The target is a HIRAN domain-containing protein from Lactobacillaceae.

Target sequence: MPKLSENDPLALMREPNNEFDEHAISVYTTGGLKLGYLPRSNNLILSRLMDEGNLLFGKTKTFHWDGKRLYLVVKVYMRA

Starting antibody Fv: VH: QVQLVQSGAEVKKPGASVKVSCKASGYTFTDQAIHWVRQAPGQGLEWMGWINPDSGVTNFAQIFQGRVTLTRDTSISTAYMDLNRLKSDDTAVYYCARRLYDEDNLFTSGLDVWGAGTTVTVSS VL: DIQMTQSPSSLSASVGDRVTITCQASQDVNDYVNWYQQQPGKAPKLLIYDTSSLHTGVPSRFSGSGSGTDFTFTISSLQPEDIGTYYCQQTFPIPTFGGGTKLEIK

Co-folded model of the target and the binder:
Amino acid sequence: MPKLSENDPLALMREPNNEFDEHAISVYTTGGLKLGYLPRSNNLILSRLMDEGNLLFGKTKTFHWDGKRLYLVVKVYMRA
Amino acid sequence: QVQLVQSGAEVKKPGASVKVSCKASGYTFTDQAIHWVRQAPGQGLEWMGWINPDSGVTNFAQIFQGRVTLTRDTSISTAYMDLNRLKSDDTAVYYCARRLYDEDNLFTSGLDVWGAGTTVTVSS
Amino acid sequence: DIQMTQSPSSLSASVGDRVTITCQASQDVNDYVNWYQQQPGKAPKLLIYDTSSLHTGVPSRFSGSGSGTDFTFTISSLQPEDIGTYYCQQTFPIPTFGGGTKLEIK
Repeated sequence: MPKLSENDPLALMREPNNEFDEHAISVYTTGGLKLGYLPRSNNLILSRLMDEGNLLFGKTKTFHWDGKRLYLVVKVYMRA
Repeated sequence: QVQLVQSGAEVKKPGASVKVSCKASGYTFTDQAIHWVRQAPGQGLEWMGWINPDSGVTNFAQIFQGRVTLTRDTSISTAYMDLNRLKSDDTAVYYCARRLYDEDNLFTSGLDVWGAGTTVTVSS
Repeated sequence: DIQMTQSPSSLSASVGDRVTITCQASQDVNDYVNWYQQQPGKAPKLLIYDTSSLHTGVPSRFSGSGSGTDFTFTISSLQPEDIGTYYCQQTFPIPTFGGGTKLEIK
């Protein structure tokens, strides 16, 4: 069972060529482990900010492990 | 036995490019990110970036944006670091290193296995 | 970027001494601090990850502690094979290393 903390750092990566969502944003730990994707419902504005060259990153807010899947609520930040 | 084997030393002129390889063995290559770290003579360690070998996604230190490319070939378990527009202060030992996998903390990012390093000398 | 200020830059100690090295982050790094040893002519070796977790095969005389911005690495009883340069590293959001501490044996 993974150990998780609030405010763990996340790298956000744009995938403009994703075949299912042209606005896709994937989520990685800062060490390079892929965790999943930001919700499609929330990623339009964020994807456009990233496509304009803004640096976005994330931190964990809340999380839940059900034995097979990790569910994360993510805070998104923009670095000046 | 887990190991990362790097390509041999390179001597380059300013303005050239270099490609360093890092071949993994003893574990499933796609399971763990590969980081690249360099060390100039007499200096400390400088993180350059990582690649996720499964997805091919990369992340770089800001000072290397636009000059470094990280790639991999999963069929031969090999990661590559390309650095272009070389300058004399790019003279360094270039290391590849594997991210520690800890099933109890997915956010850990210690580098548990290192290659022996590849010396790149850039001289005019 | 987060700066890691490591001190001292060098120190000399005798076998059996307690050795302490510190790193201060320019902002909170959520306790994601690693410690590495680099012996002359060799690649770095991971000793401590996530502030206090001892990596497999590392002797128990090595330890790490700290929180927030202040982190400490300790060798409880220095051995001859502990020579080298020690580096701290934080991993948020972009990994950065401290400047290193060169440890010599008297």

All structures and binding outcomes here are predicted rather than measured.

Problem 1. What does VH S109K do to the starting design? (Binder residues are marked VH or VL, all others belong to the target, and each chain is numbered sequentially.)

Solution. It makes a far poorer predicted binder. VH Ser109 only grazes Gly31, and the lysine variant cannot be placed reliably. A long, charged side chain may not fit so near that target loop. The start remains the working design, which changes only when a round improves on it.

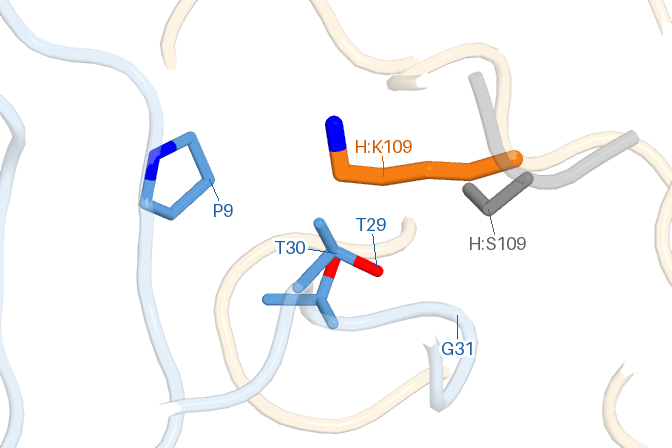
VH S109K near Thr29, Thr30 and Gly31, with the old side chain gray, the new one orange and target residues blue. Only one of the repeated predictions is pictured each time, with dashes for its possible hydrogen bonds; the description keeps to bonds found in a majority of the models.

Problem 2. How does VH A33F + VH S109E + VL N30D fare?

Solution. This is a much poorer predicted binder, with no dependable pose. Beforehand, VH Ala33 rests on Gly32, VH Ser109 lies by Gly31, and VL Asn30 hydrogen-bonds to Asp8 and the Asn7 backbone. Crowding at the glycines or repulsion from Asp8 could each contribute.

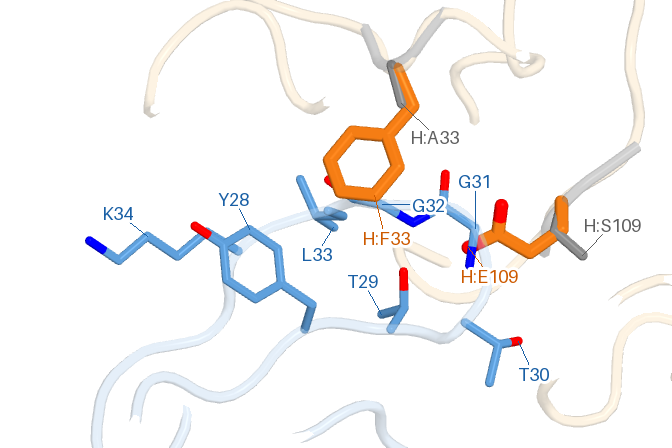
VH A33F + VH S109E laid onto the earlier pose, beside Tyr28 through Lys34.

Problem 3. What about VH A33L alone?

Solution. The result is a far poorer predicted binder. The alanine in CDR-H1 sits against Gly32, while leucine leaves the pose uncertain. Glycine lets a partner come very close to its backbone, so there is probably room for little more than a methyl group.

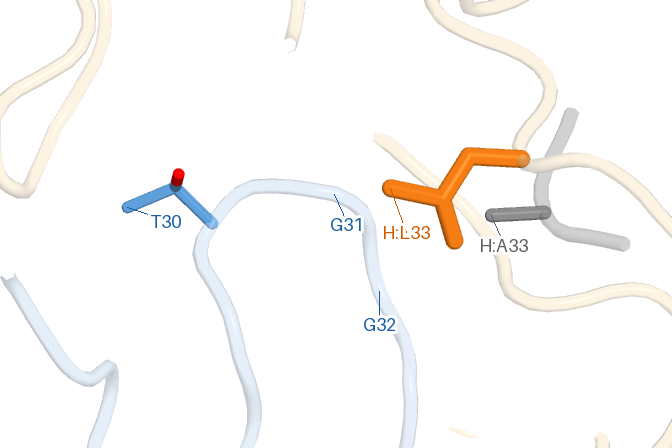
VH A33L beside Thr30, Gly31 and Gly32.

Problem 4. What follows from VL N30S?

Solution. It is about as good a predicted binder, and the swap is not kept. The CDR-L1 asparagine bonds to Asn7 and Asp8, whereas serine makes no lasting contact. Those hydrogen bonds seem to add little, perhaps because water can replace them.

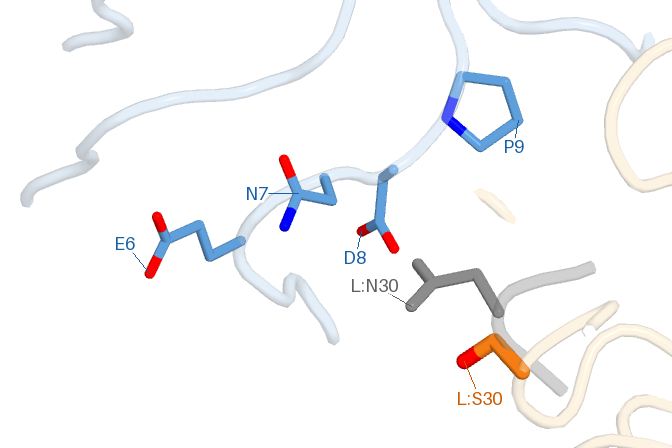
VL N30S near Asn7, Asp8 and Pro9.

Problem 5. How does VH V57P compare with the working design?

Solution. Proline gives a poorer predicted binder. Valine in CDR-H2 lies against Met13 and Tyr28, a hydrophobic patch on the target's strands. The variant has no trustworthy pose, but proline's restricted backbone may distort the loop that presents this contact.

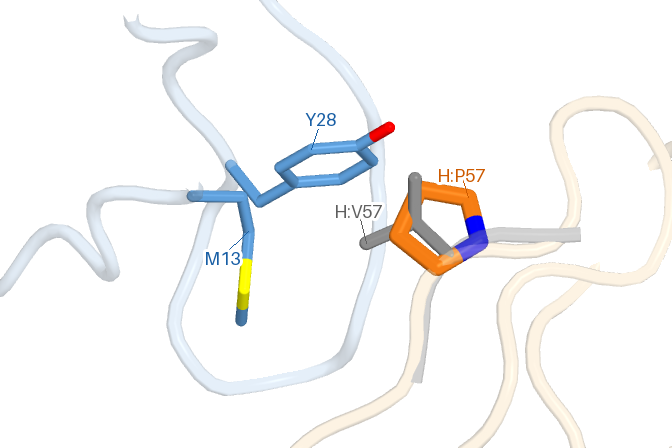
VH V57P with Met13 and Tyr28.

Problem 6. What is the effect of VH A33K?

Solution. A far poorer predicted binder results, and its placement is unresolved. Lysine is flexible, yet it apparently suits alanine's tight spot on Gly32 no better than leucine does. Size is the likely common cause.

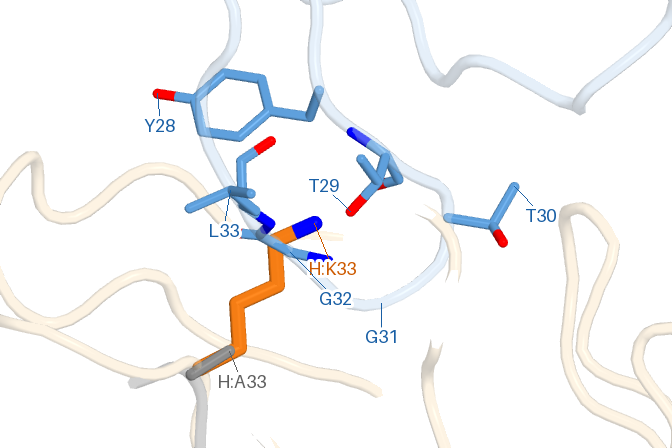
VH A33K laid onto the earlier pose, near Gly31, Gly32 and Leu33.

Problem 7. Where does VH N52R + VH V57T + VH F107Y lead?

Solution. It leads to a much poorer predicted binder with no settled pose. In the working design, VH Asn52 touches Tyr28 and bonds to the Gly32 backbone, VH Val57 covers Met13 and Tyr28, and VH Phe107 nestles among residues including Leu4, Leu10 and Leu35. New hydroxyls on greasy surfaces could be costly, as could arginine's bulk, but this round cannot separate them.

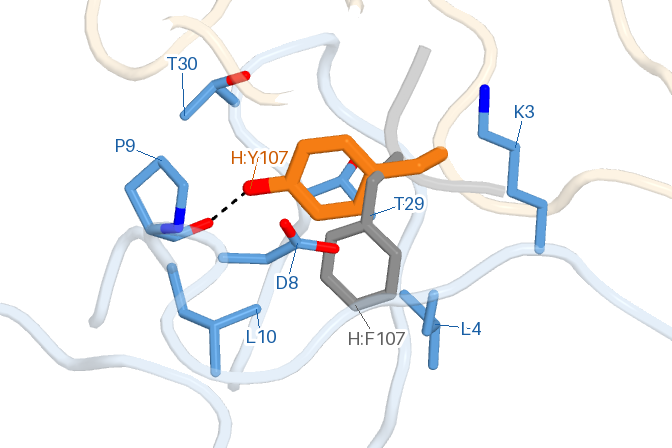
VH F107Y among Leu4, Asp8, Leu10 and Thr29.

Problem 8. What comes of VH A33Y + VH N52R + VH R99I?

Solution. The combination is a far poorer predicted binder and cannot be positioned with confidence. Between them, the original residues contact Tyr28, Gly31, Gly32 and Leu33. Earlier single swaps make bulk at VH 33 a suspect, without clearing the other two.

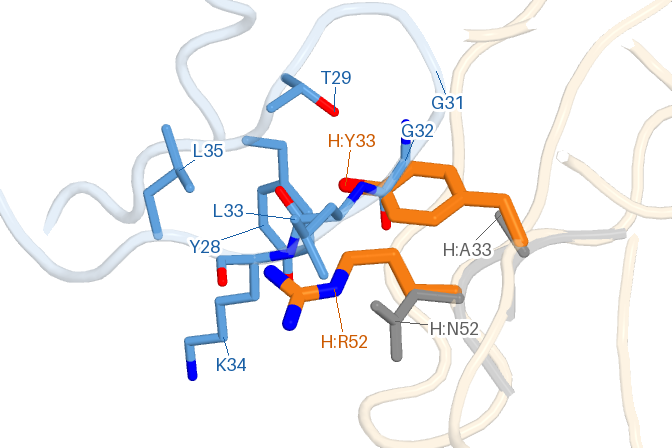
VH N52R + VH A33Y laid onto the earlier pose, near Tyr28, Gly32 and Leu33.

Problem 9. How does VH W50L do?

Solution. Leucine yields a poorer predicted binder, of uncertain pose. The CDR-H2 tryptophan spans Met13, Tyr28, Gly31 and Gly32 and hydrogen-bonds to the Thr30 backbone. Leucine has neither that broad face nor a side-chain donor, which plausibly explains the loss.

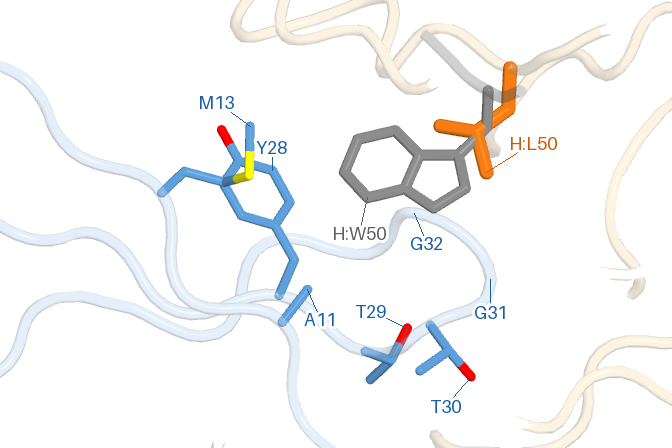
VH W50L facing Met13, Tyr28 and Thr30 through Gly32.

Problem 10. And VH V57W?

Solution. This too is a poorer predicted binder without a reliable pose. Tryptophan offers more hydrophobic surface, but the site over Met13 and Tyr28 may favor valine's compact, branched shape.

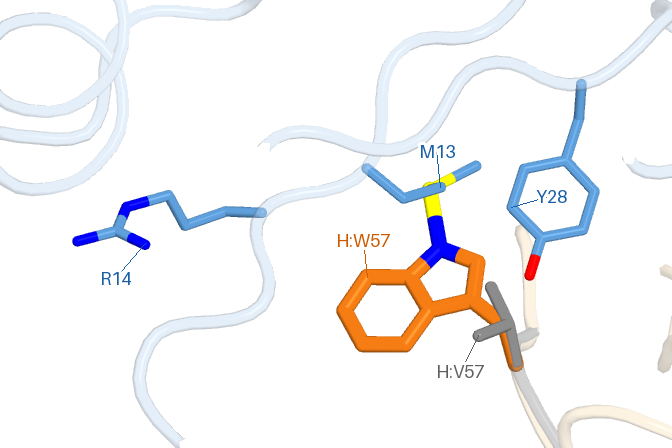
VH V57W beside Met13, Arg14 and Tyr28.

Problem 11. What happens with VL P93S?

Solution. The variant is a better predicted binder and becomes the working design. Proline in CDR-L3 brushes Thr30 and Arg79, and serine brushes only Thr30, so local contacts do not explain the gain. Elsewhere, VL Asp31 gains a salt bridge to Lys3, possibly because a freer loop lets VL settle differently.

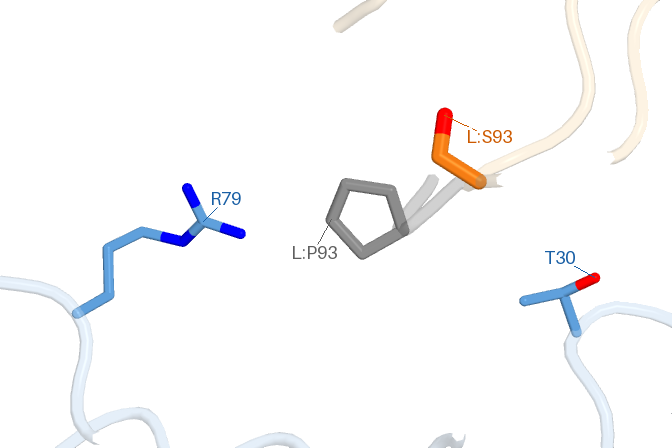
VL P93S with Thr30 and Arg79.

Problem 12. How does VH H35F + VH L106N + VL Y32R compare?

Solution. It is a poorer predicted binder. VH Phe35 still touches Gly31 but lacks histidine's hydrogen bond to that backbone. VH Asn106 only skims Leu33, where leucine rests on both Pro2 and Leu33. VL Arg32 trades tyrosine's packing and hydrogen bond at Asp8 for a salt bridge, and CDR-H3 loses contacts with Lys3 and Asp8. The new charge pair apparently cannot offset the combined losses.

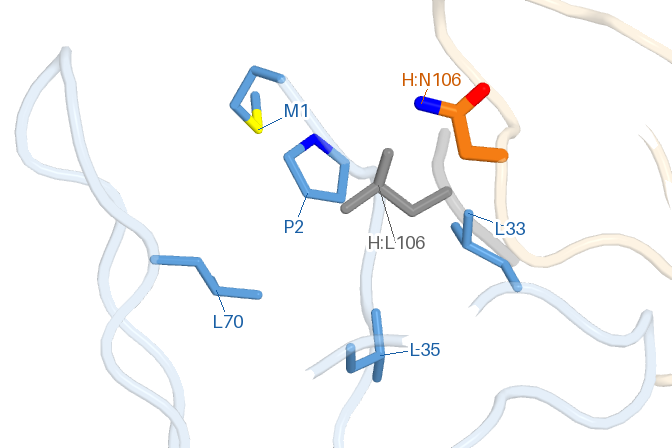
VH L106N near Pro2, Leu33 and Leu35.

Problem 13. What does VH W50F give?

Solution. It gives a far poorer predicted binder. Phenylalanine keeps Gly31 and Gly32 but loses Met13, Tyr28 and the bond to Thr30, although VH Ser109 gains a bond to the Gly31 backbone. Together with the leucine result, this suggests that the site needs the whole indole, with its reach and its NH.

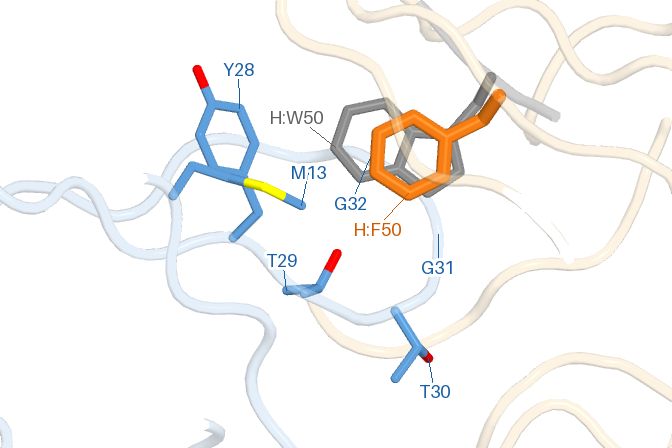
VH W50F with Met13, Tyr28 and Thr30 through Gly32.

Problem 14. What about VH V57G + VH R99Q + VL F92W?

Solution. These swaps produce a much poorer predicted binder with no credible placement. Glycine removes the side chain that meets Met13 and Tyr28, glutamine alters the contact with Gly31 and Leu33, and tryptophan enlarges the ring on Pro9. Any of them could be responsible.

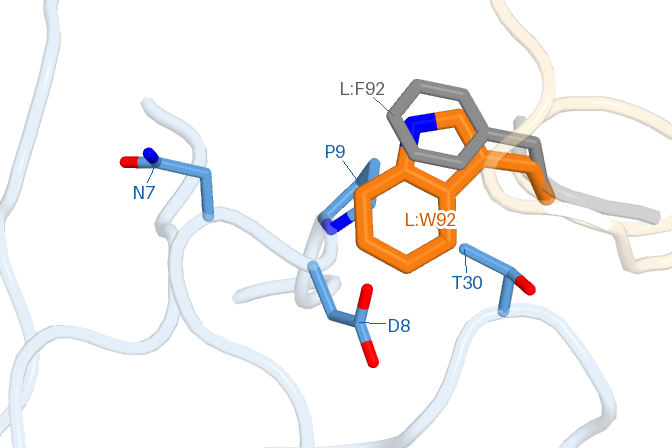
VL F92W laid onto the earlier pose, near Asp8, Pro9 and Thr30.

Problem 15. How does VH N52T + VH D104I + VL F92V fare?

Solution. The outcome is a far poorer predicted binder. VH Thr52 touches Tyr28 and Gly32 but lacks asparagine's bond to the Gly32 backbone. VH Ile104 keeps the main-chain bond to Lys3, while VL Val92 scarcely reaches Pro9, on which phenylalanine rests. The missing bond and thinner packing are plausible causes, though neither is isolated.

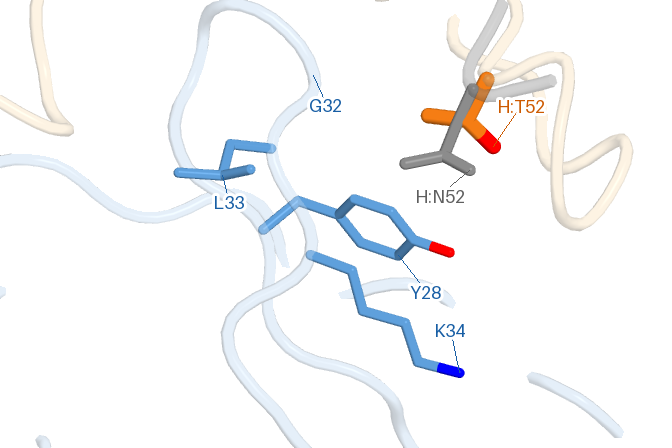
VH N52T beside Tyr28 and Gly32.

Problem 16. What is the effect of VH R99L?

Solution. Leucine makes a better predicted binder and joins VL Ser93 in the working design. Like arginine, it lies against Gly31 and Leu33, so the benefit may come from covering a nonpolar spot without burying a charge. The salt bridge from VL Asp31 to Lys3 disappears, which suggests it is dispensable.

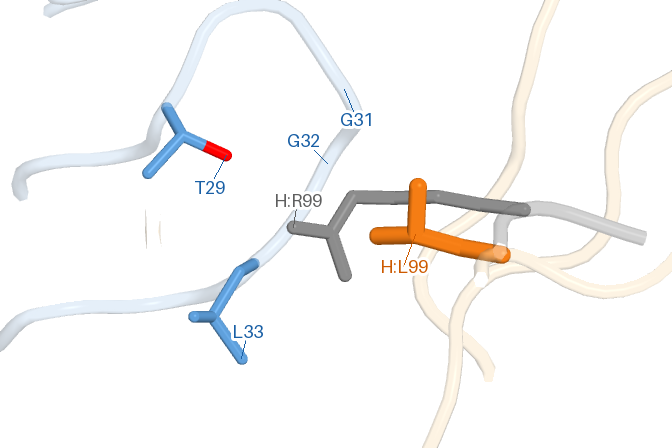
VH R99L next to Gly31 and Leu33.

Problem 17. What follows from VH S55R + VH T58S + VH L106P?

Solution. The result is a better predicted binder, and all three swaps are kept. VH Arg55 exchanges serine's hydrogen bond to Tyr28 for salt bridges with Glu15 and Glu19. It also nears the like-charged Lys34, but a new bridge from VH Asp54 to that lysine may ease the repulsion. VH 58 grazes Met13 both before and after.

VH Pro106 meets Trp65, replacing leucine's contacts with Pro2 and Leu33. VH Phe107 gains Trp65 and Leu70 while leaving Asp8 and Leu10, and VH Asp104 loses its backbone bond to Lys3. The gain could come from charge pairing, from the repacked CDR-H3, or from both.

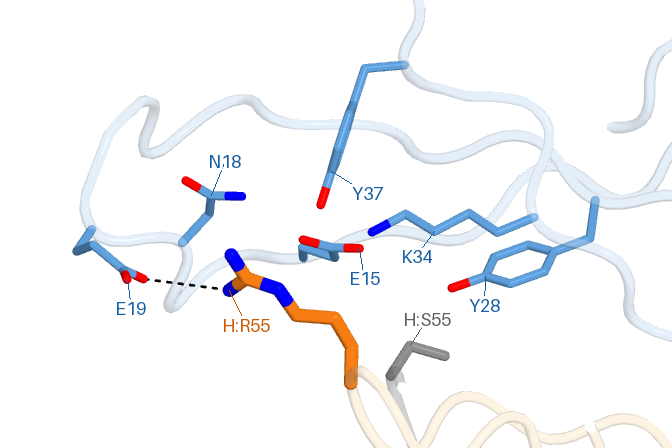
VH S55R among Glu15, Glu19, Tyr28 and Lys34.

The best design overall carries VL P93S + VH R99L + VH S55R + VH T58S + VH L106P. It is a far better predicted binder than the start, with an interface modelled at moderate confidence.

Its sequence: VH: QVQLVQSGAEVKKPGASVKVSCKASGYTFTDQAIHWVRQAPGQGLEWMGWINPDRGVSNFAQIFQGRVTLTRDTSISTAYMDLNRLKSDDTAVYYCARLLYDEDNPFTSGLDVWGAGTTVTVSS VL: DIQMTQSPSSLSASVGDRVTITCQASQDVNDYVNWYQQQPGKAPKLLIYDTSSLHTGVPSRFSGSGSGTDFTFTISSLQPEDIGTYYCQQTFSIPTFGGGTKLEIK

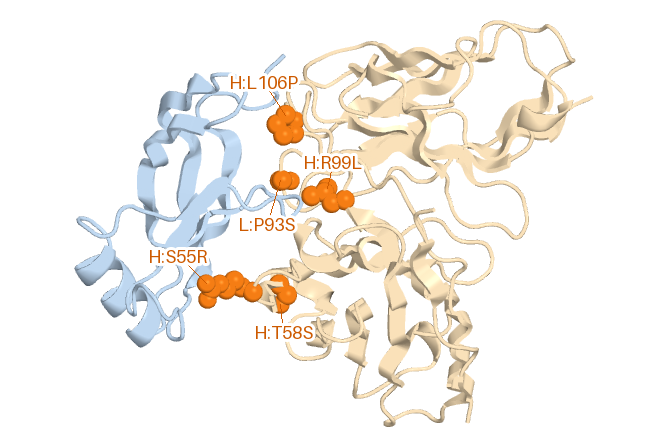
The whole final complex, with the target pale blue, the binder pale orange and side chains that differ from the start as orange spheres.

The predictions favor a close fit around the target loop from Thr30 to Leu33. That means a small alanine at VH 33, tryptophan at VH 50, and leucine over arginine at VH 99, with VH His35, VH Asn52 and VL Thr91 adding hydrogen bonds. Beside this loop, compact VH Val57 covers Met13 and Tyr28, and VL 93 does better as serine than as proline.

Other preferences rest on combined swaps and are less certain. They include nonpolar VH Pro106 and VH Phe107 at the patch around Trp65, aromatic VL Tyr32 and VL Phe92 near Asp8 and Pro9, and complementary charges from VH Arg55 and VH Asp54 facing Glu15, Glu19 and Lys34. The predictions argue against bulk at VH 33, lysine at VH 109, smaller replacements for VH Trp50, and proline or tryptophan at VH 57.